# Trying mutations in a minibinder against a Silicimonas algicola monooxygenase

The most distinctive residue at this site is an arginine near the target's N-terminus, a positive charge on a strand among largely hydrophobic neighbors. The target is the antibiotic biosynthesis monooxygenase from Silicimonas algicola, or possibly one domain of it. All structures and binding outcomes here were computed, not measured.

Target sequence: MTSSFRIDRFKFPAEHRTALLEAVAATHEVLRTQSGFLRDMIAERTHADGRIEVQTMVEWDATADIPAIKARVKEAQRARAFDTAAALASWGAEADLGWWSEVQTPS

Starting binder, 87 residues: SNETERERLRREIERVIEELQLKFGQLNGLIQVLYNDPYGPGIEESENETEEDREERERIIRMIEEVIREIPVVQQQLIDLLIQYFS

The two are predicted to dock like this:
Amino acid sequence: MTSSFRIDRFKFPAEHRTALLEAVAATHEVLRTQSGFLRDMIAERTHADGRIEVQTMVEWDATADIPAIKARVKEAQRARAFDTAAALASWGAEADLGWWSEVQTPS
Amino acid sequence: SNETERERLRREIERVIEELQLKFGQLNGLIQVLYNDPYGPGIEESENETEEDREERERIIRMIEEVIREIPVVQQQLIDLLIQYFS
């Protein structure tokens, strides 16, 4: 059994950096408490046009219960009145949201 | 102002191009939430979905429709400016 990864990329105007990173951090705090969580990463770069790109990664083992994790994230979002779609739209954020499987290279 | 008409048009063209880029970003982000966000409502209805998921999907679709309606308006602004700039 191999790990799986949730890897997201967001590209957006720099004025929204703090708000986006706060939202990502809030979600990752929830994810770190979930069964099956292995590790996470949040990284950024600045593009020549001045926009910021943030890439996030969360690694899950095969025991992760994705529906239960969804419920916990939604609950936390409701508690802080956070709406992902509205936020991305207001930020003008391009997104690439994806689920990846770990690849084991031959030895 | 001391700027020429051509310089003013160039700046306005750049502003409208940036606005158009932001609109396509908005569209992309909303579509990504429907198709690829495991925490989102999903693109397809299901018998087991919550009312919250259905309402969220419908709201996101309305936001997409609004952005789609806005894009031609911004595109027409750009076309009009380009015609002026090159006339």

The binder's first helix lay along the target's A85–L97 stretch, the following loop reached target R6 and K70, and the second helix formed salt bridges with target K70, K74, R78 and D83. Each trial was made from, and compared with, the best design so far, called the reference. Mutations always refer to the binder.

## Trial 1: Q26H

With Q26H, predicted binding deteriorated versus the reference. In the first helix, binder Q26 had rested on target A89 and hydrogen-bonded to its backbone. The mutant could not be placed reliably on the target. Histidine's shorter, stiffer side chain may have been unable to reproduce that bond.

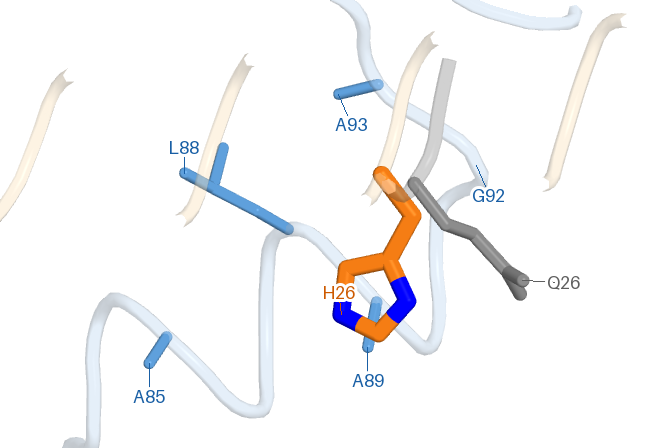
Q26H near target L88, A89 and G92, with the old side chain gray, the new one orange and target residues blue. The close-ups each come from a single predicted structure, whose polar contacts are dashed; the text counts only contacts that most of the models share.

## Trial 2: L22W, E52Y, R59H

L22W, E52Y and R59H yielded a binder predicted to grip the target less firmly. Binder L22, in the first helix, had only grazed target P13 and G92, while second-helix E52 and R59 had paired with target R78 and D83. No dependable complex emerged. Losing those charge pairs was a plausible cause, but so was the tryptophan's bulk.

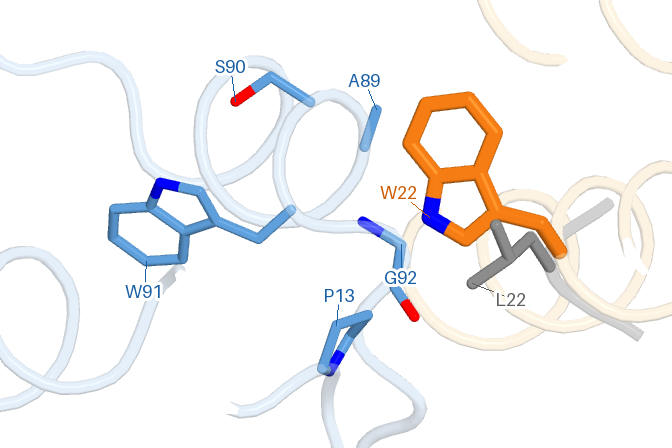
L22W beside target P13, W91 and G92.

## Trial 3: L22Q, G25F, Q75I

Following L22Q, G25F and Q75I, the complex showed essentially unchanged predicted binding. Binder Q22 brushed target P13 and G92 much as leucine had. Where first-helix G25 had made little contact, phenylalanine leaned on target R51 and E94, and second-helix position 75 stayed clear of the target. The extra packing brought no net gain, perhaps because those charged residues offered a poor seat for a ring.

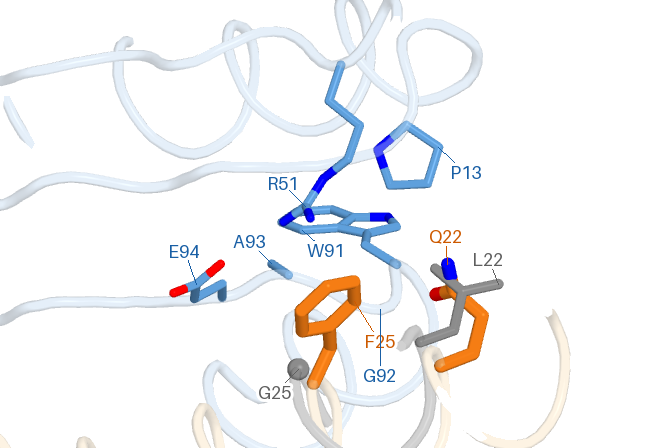
G25F and L22Q near target P13, R51, G92 and E94.

## Trial 4: V33N, Y39W, E56Q

V33N, Y39W and E56Q were likely a setback for predicted binding. The binder shifted, and its loop residue 39 traded target I69 and K70 for T27 and L31 while keeping V73. First-helix N33 settled against target A85. In the second helix, Q56 made only a hydrogen bond to target K74, where glutamate had made a salt bridge. Binder Q32 also lost its bond to the target's L97 backbone. Either weakened link could have contributed.

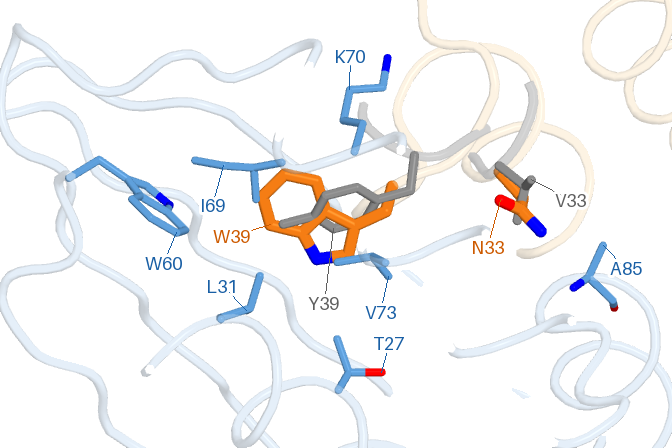
Y39W and V33N with target T27, L31, V73 and A85.

## Trial 5: L22F, N28R, G29W, P38W

In a word, the prediction for L22F, N28R, G29W and P38W was better. The binder moved into a new pose. Its loop P38 had rested only on target R6, whereas W38 also lay against L31, W60, I69, K70, V73 and W99, largely nonpolar surroundings suited to an indole.

In the first helix, binder F22 packed against target W91 and G92. Binder W29, replacing a glycine with little contact, spread across target residues including F10, A85, L88 and L97. Binder R28 gave up asparagine's bond to the target's A95 backbone. Added hydrophobic burial probably helped, though no single mutation could be credited. All four were carried forward.

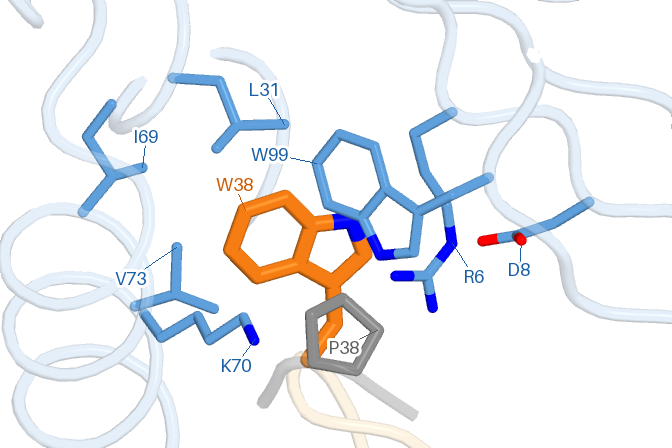
P38W among target R6, L31, I69, V73 and W99, with the old binder laid onto the new pose.

## Trial 6: Q32Y, P41A, D53E

The predicted change in binding for Q32Y, P41A and D53E was a decrease. First-helix Q32 had hydrogen-bonded to the backbone of target A95 and L97, and tyrosine kept only the L97 bond while adding some packing there. Binder loop residue 41 lost its faint contact with target K74. Second-helix E53 failed to keep aspartate's salt bridge to target R78, suggesting that reach mattered as well as charge.

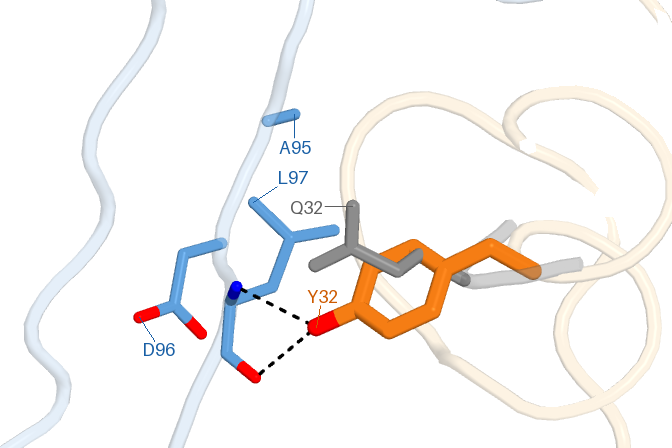
Q32Y along target A95, D96 and L97.

## Trial 7: Q26I

With Q26I, predicted binding deteriorated sharply, and no convincing pose remained. Isoleucine could not donate the hydrogen bond that binder Q26 had made to the target's A89 backbone. Together with Q26H, this pointed to a need for glutamine's particular length and amide geometry.

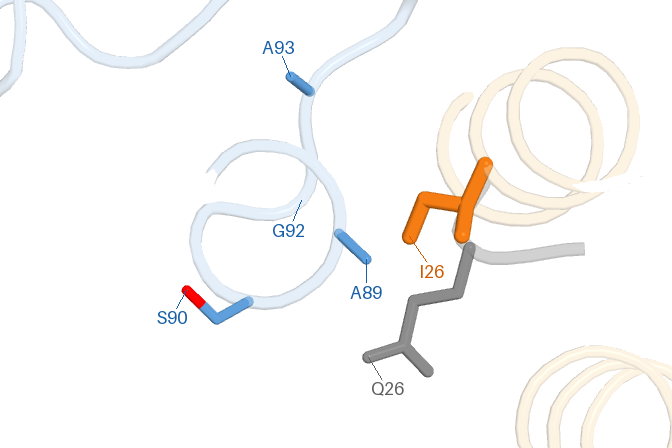
Q26I beside target A89, S90 and G92.

## Trial 8: E56K

E56K yielded a binder predicted to grip far less firmly. Binder E56 had formed salt bridges with target K74 and R78, but lysine merely grazed target D83. Farther away, binder Q26 lost its hold on target A89. A positive charge facing this basic patch probably caused repulsion that disturbed the wider interface.

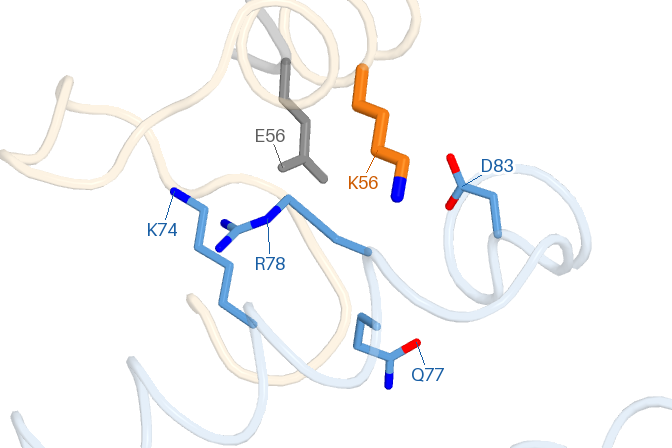
E56K near target K74, R78 and D83.

## Trial 9: D37A

Following D37A, the complex showed improved predicted binding. Binder loop D37 had made a salt bridge with target K70 and a hydrogen bond to target W99, while alanine only skimmed target R6 and L97. Binder N36 switched its hydrogen bond from target R6 to the L97 backbone. These contacts did not readily explain the gain. D37A joined the reference.

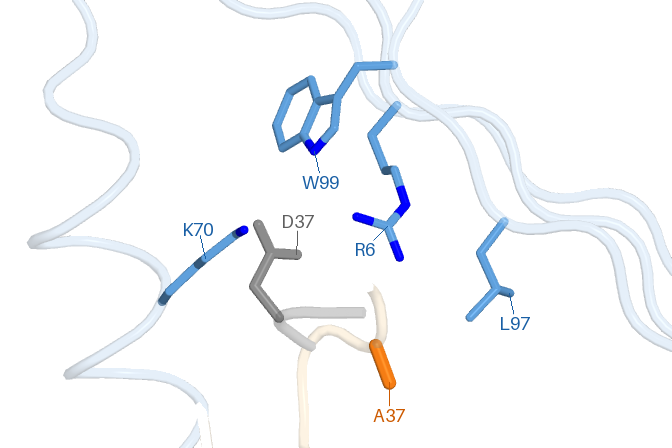
D37A with target R6, K70, L97 and W99.

## Trial 10: R28S, W29G, A37D

R28S, W29G and A37D were likely an improvement in predicted binding. Binder R28 had lacked a steady partner, whereas serine packed against target E94 and hydrogen-bonded to the A95 backbone. Binder G29 gave up the tryptophan's broad packing but made a backbone-to-backbone bond with target A93. The restored D37 lay against target K70 and bonded to it through its own backbone.

Small side chains may have let the first helix sit closer to the target's strand. Since two earlier mutations were undone here, their value may have depended on their neighbors. This design became the reference.

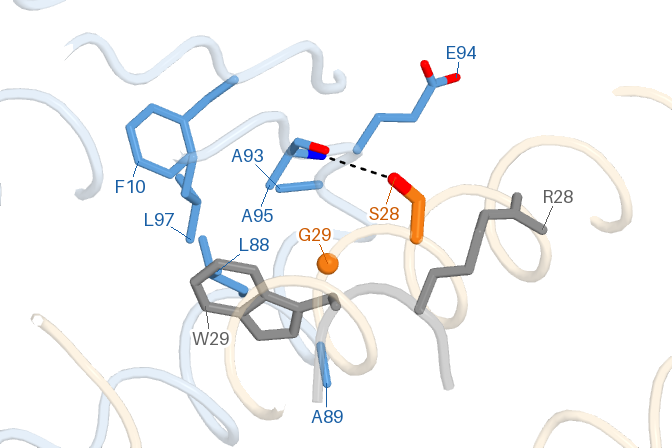
W29G and R28S near target L88, A93, E94 and A95.

## Trial 11: G29E, Q32G, D37T

Summed up briefly, the prediction for G29E, Q32G and D37T was much worse. The mutant found no reliable position on the target. Binder G29 had bonded to target A93, Q32 had lain along target A95–L97, and D37 had held target K70. A charge in the largely nonpolar spot once filled by W29 was one suspect, and glycine at 32 may also have loosened the helix.

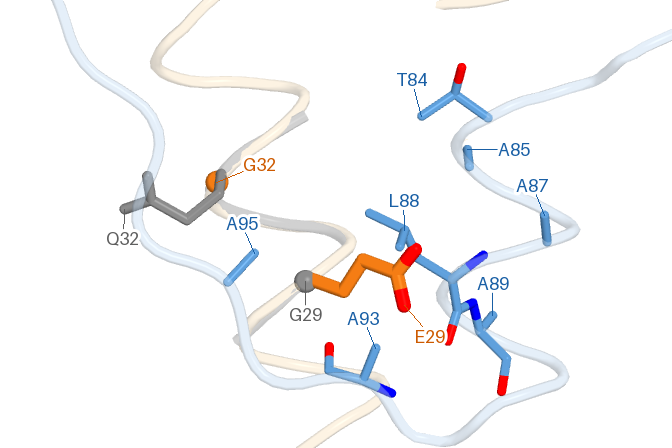
G29E and Q32G near target L88, A93 and A95, with the variant laid onto the earlier design's pose.

## Trial 12: F22Y, Y39I, E56V

For F22Y, Y39I and E56V, the computed change in binding was downward. Binder Y22 kept its packing against target W91 and G92 and added bonds to the A89 and S90 backbone. However, binder I39 lost tyrosine's bond to target D8 and its contact with T84, and V56 lost the salt bridge to target K74. The pose shifted, drawing binder W38 off target R6 and L31. These losses apparently outweighed the new bonds.

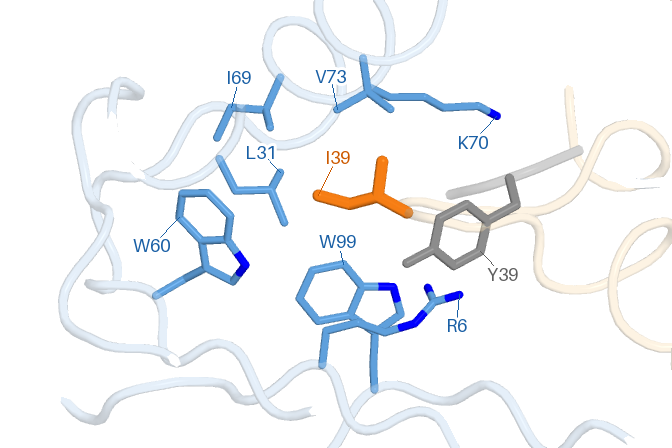
Y39I near target R6, L31 and W99, with the old binder laid onto the new pose.

## Trial 13: F24L, Q32A, W38P

With F24L, Q32A and W38P, predicted binding held about steady, so the reference stayed. First-helix position 24 had no lasting target contact either way. Binder A32 still touched target A95 and L97, without glutamine's hydrogen bond. Binder P38 left the tryptophan's pocket for target T84 and L97, while binder Y39 picked up target R6 and L31. The neighboring ring may have partly substituted for the tryptophan.

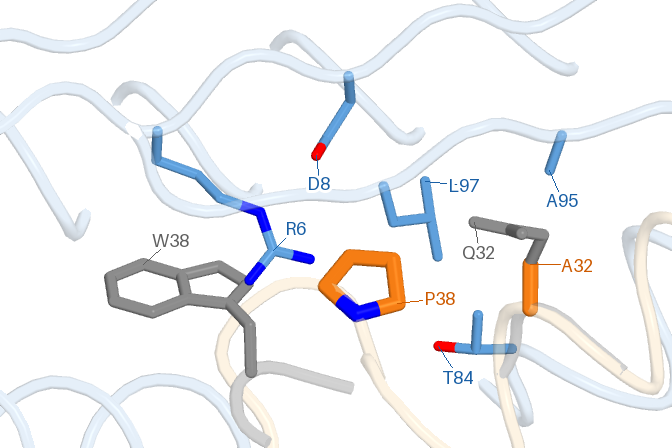
W38P and Q32A with target R6, T84, A95 and L97, with the old binder laid onto the new pose.

## Trial 14: Q21E, F22I, W38P, Q75I

Q21E, F22I, W38P and Q75I yielded a binder expected to grip much less firmly. Binder I22 lost target W91 and scarcely reached G92, and P38 kept only target R6 and W99. First-helix E21 lost a slight contact with target D49, while position 75 remained away from the target. Because W38P had been tolerated in trial 13, removing both aromatic side chains together may have been the problem, although Q21E could also have contributed.

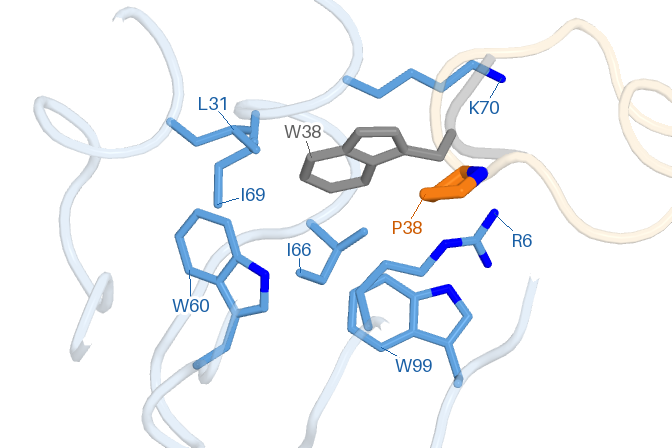
W38P near target R6, L31, W60 and W99.

## Trial 15: Q26I, S28M, Y39S, I60Y

Following Q26I, S28M, Y39S and I60Y, predicted binding was severely impaired, with no trustworthy pose. The mutations removed the side chains bonding binder Q26, S28 and Y39 to target A89, A95 and D8, respectively. They also enlarged second-helix I60, which had rested on target A85. Q26I had been very costly alone, so little could be concluded about the others.

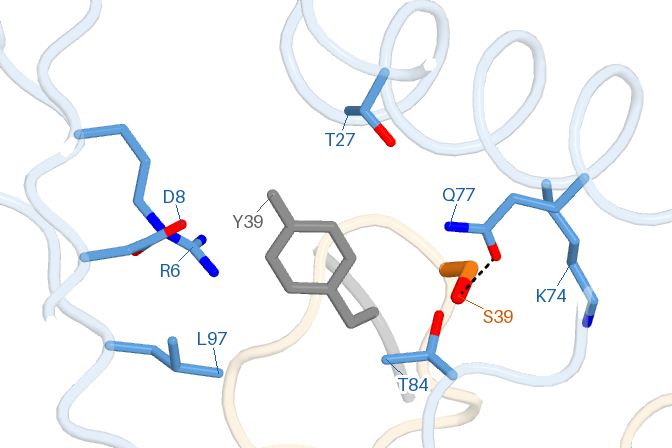
Y39S near target R6, D8 and T84.

## Trial 16: S28E, G29R, Y39E

S28E, G29R and Y39E were likely a major setback for predicted binding. The complex could not be modelled with confidence. Binder S28 had sat against target E94 and Y39 had bonded to target D8, so both glutamates risked repulsion. Arginine at binder position 29 may also have put a charge where it was hard to accommodate.

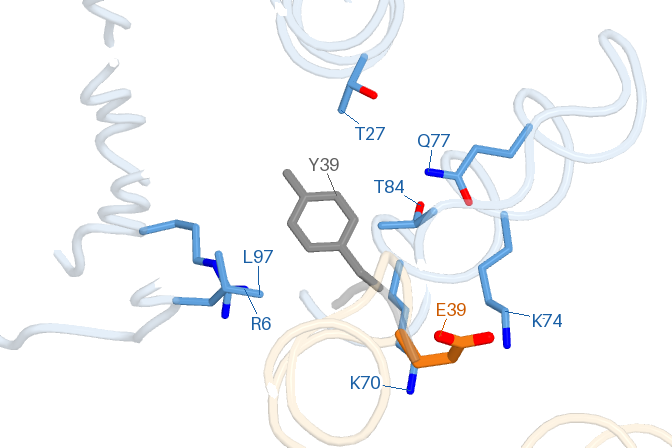
Y39E near target R6, T84 and L97, with the variant laid onto the earlier design's pose.

## Trial 17: E18R

In a word, the prediction for E18R was neutral. Neither side chain at this first-helix position made steady contact with the target, which probably explained why reversing the charge mattered so little. It was not kept.

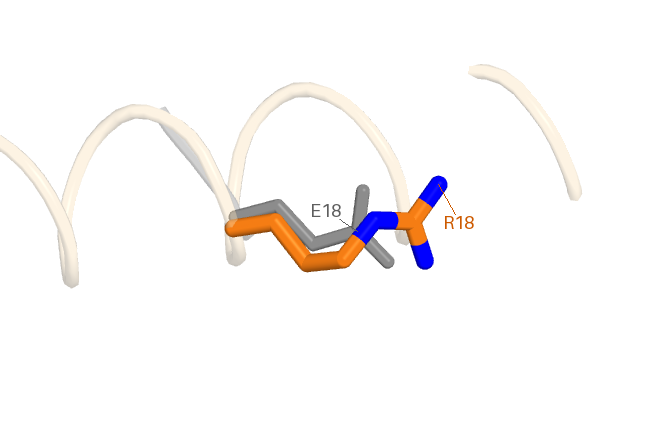
E18R, with no target residue close enough to be drawn.

## Trial 18: V73P

The predicted change in binding for V73P was essentially none, and it was not kept. This second-helix position stayed off the interface, although binder D37 gained a bond to target W99 and binder M63 touched target A85. Proline usually strains a helix, so this result was no assurance about folding stability.

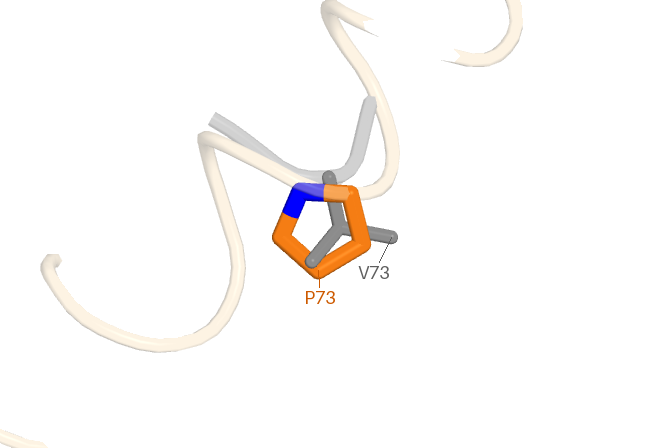
V73P, with no target residue near enough to appear.

## What the predictions favor

The best design came from trial 10, and differed from the start by L22F, N28S and P38W. Its predicted binding was far better than the starting binder's, and its interface was modelled with confidence.

Final sequence: SNETERERLRREIERVIEELQFKFGQLSGLIQVLYNDWYGPGIEESENETEEDREERERIIRMIEEVIREIPVVQQQLIDLLIQYFS

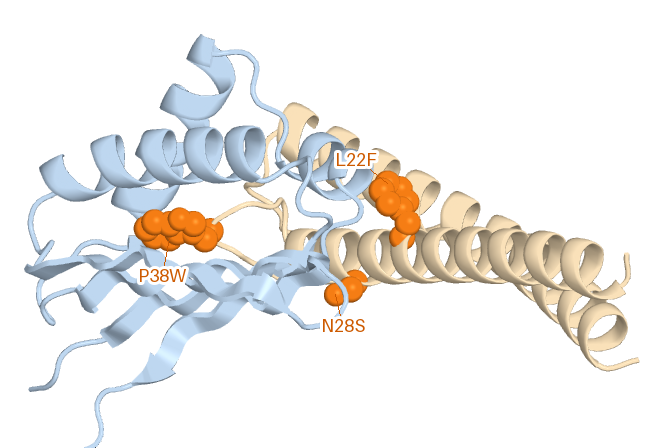
The whole final complex, with the target pale blue, the binder pale orange and the side chains that differ from the start as orange spheres.

The predictions favored a first helix that hydrogen-bonded to the target's backbone. Binder Q26, bonded to target A89, had the clearest support. A small polar residue at binder 28 and glycine at 29 suited target A93–A95, while Q32 bonded to target L97 but could be alanine in one combination.

Aromatic binder residues supplied much of the packing: F22 against target W91, W38 in the pocket around target R6, L31, W60 and W99, and Y39 by target D8 and T84. Their individual contributions were never isolated. On the second helix, the favored arrangement had acidic binder residues 52, 53 and 56 facing target K74 and R78, with binder R59 opposite target D83.

The predictions argued most directly against replacing binder Q26 or putting a positive charge at 56. With less certainty, they also disfavored charged residues at 29, nonaromatic residues at 39, and removing the rings at 22 and 38 together.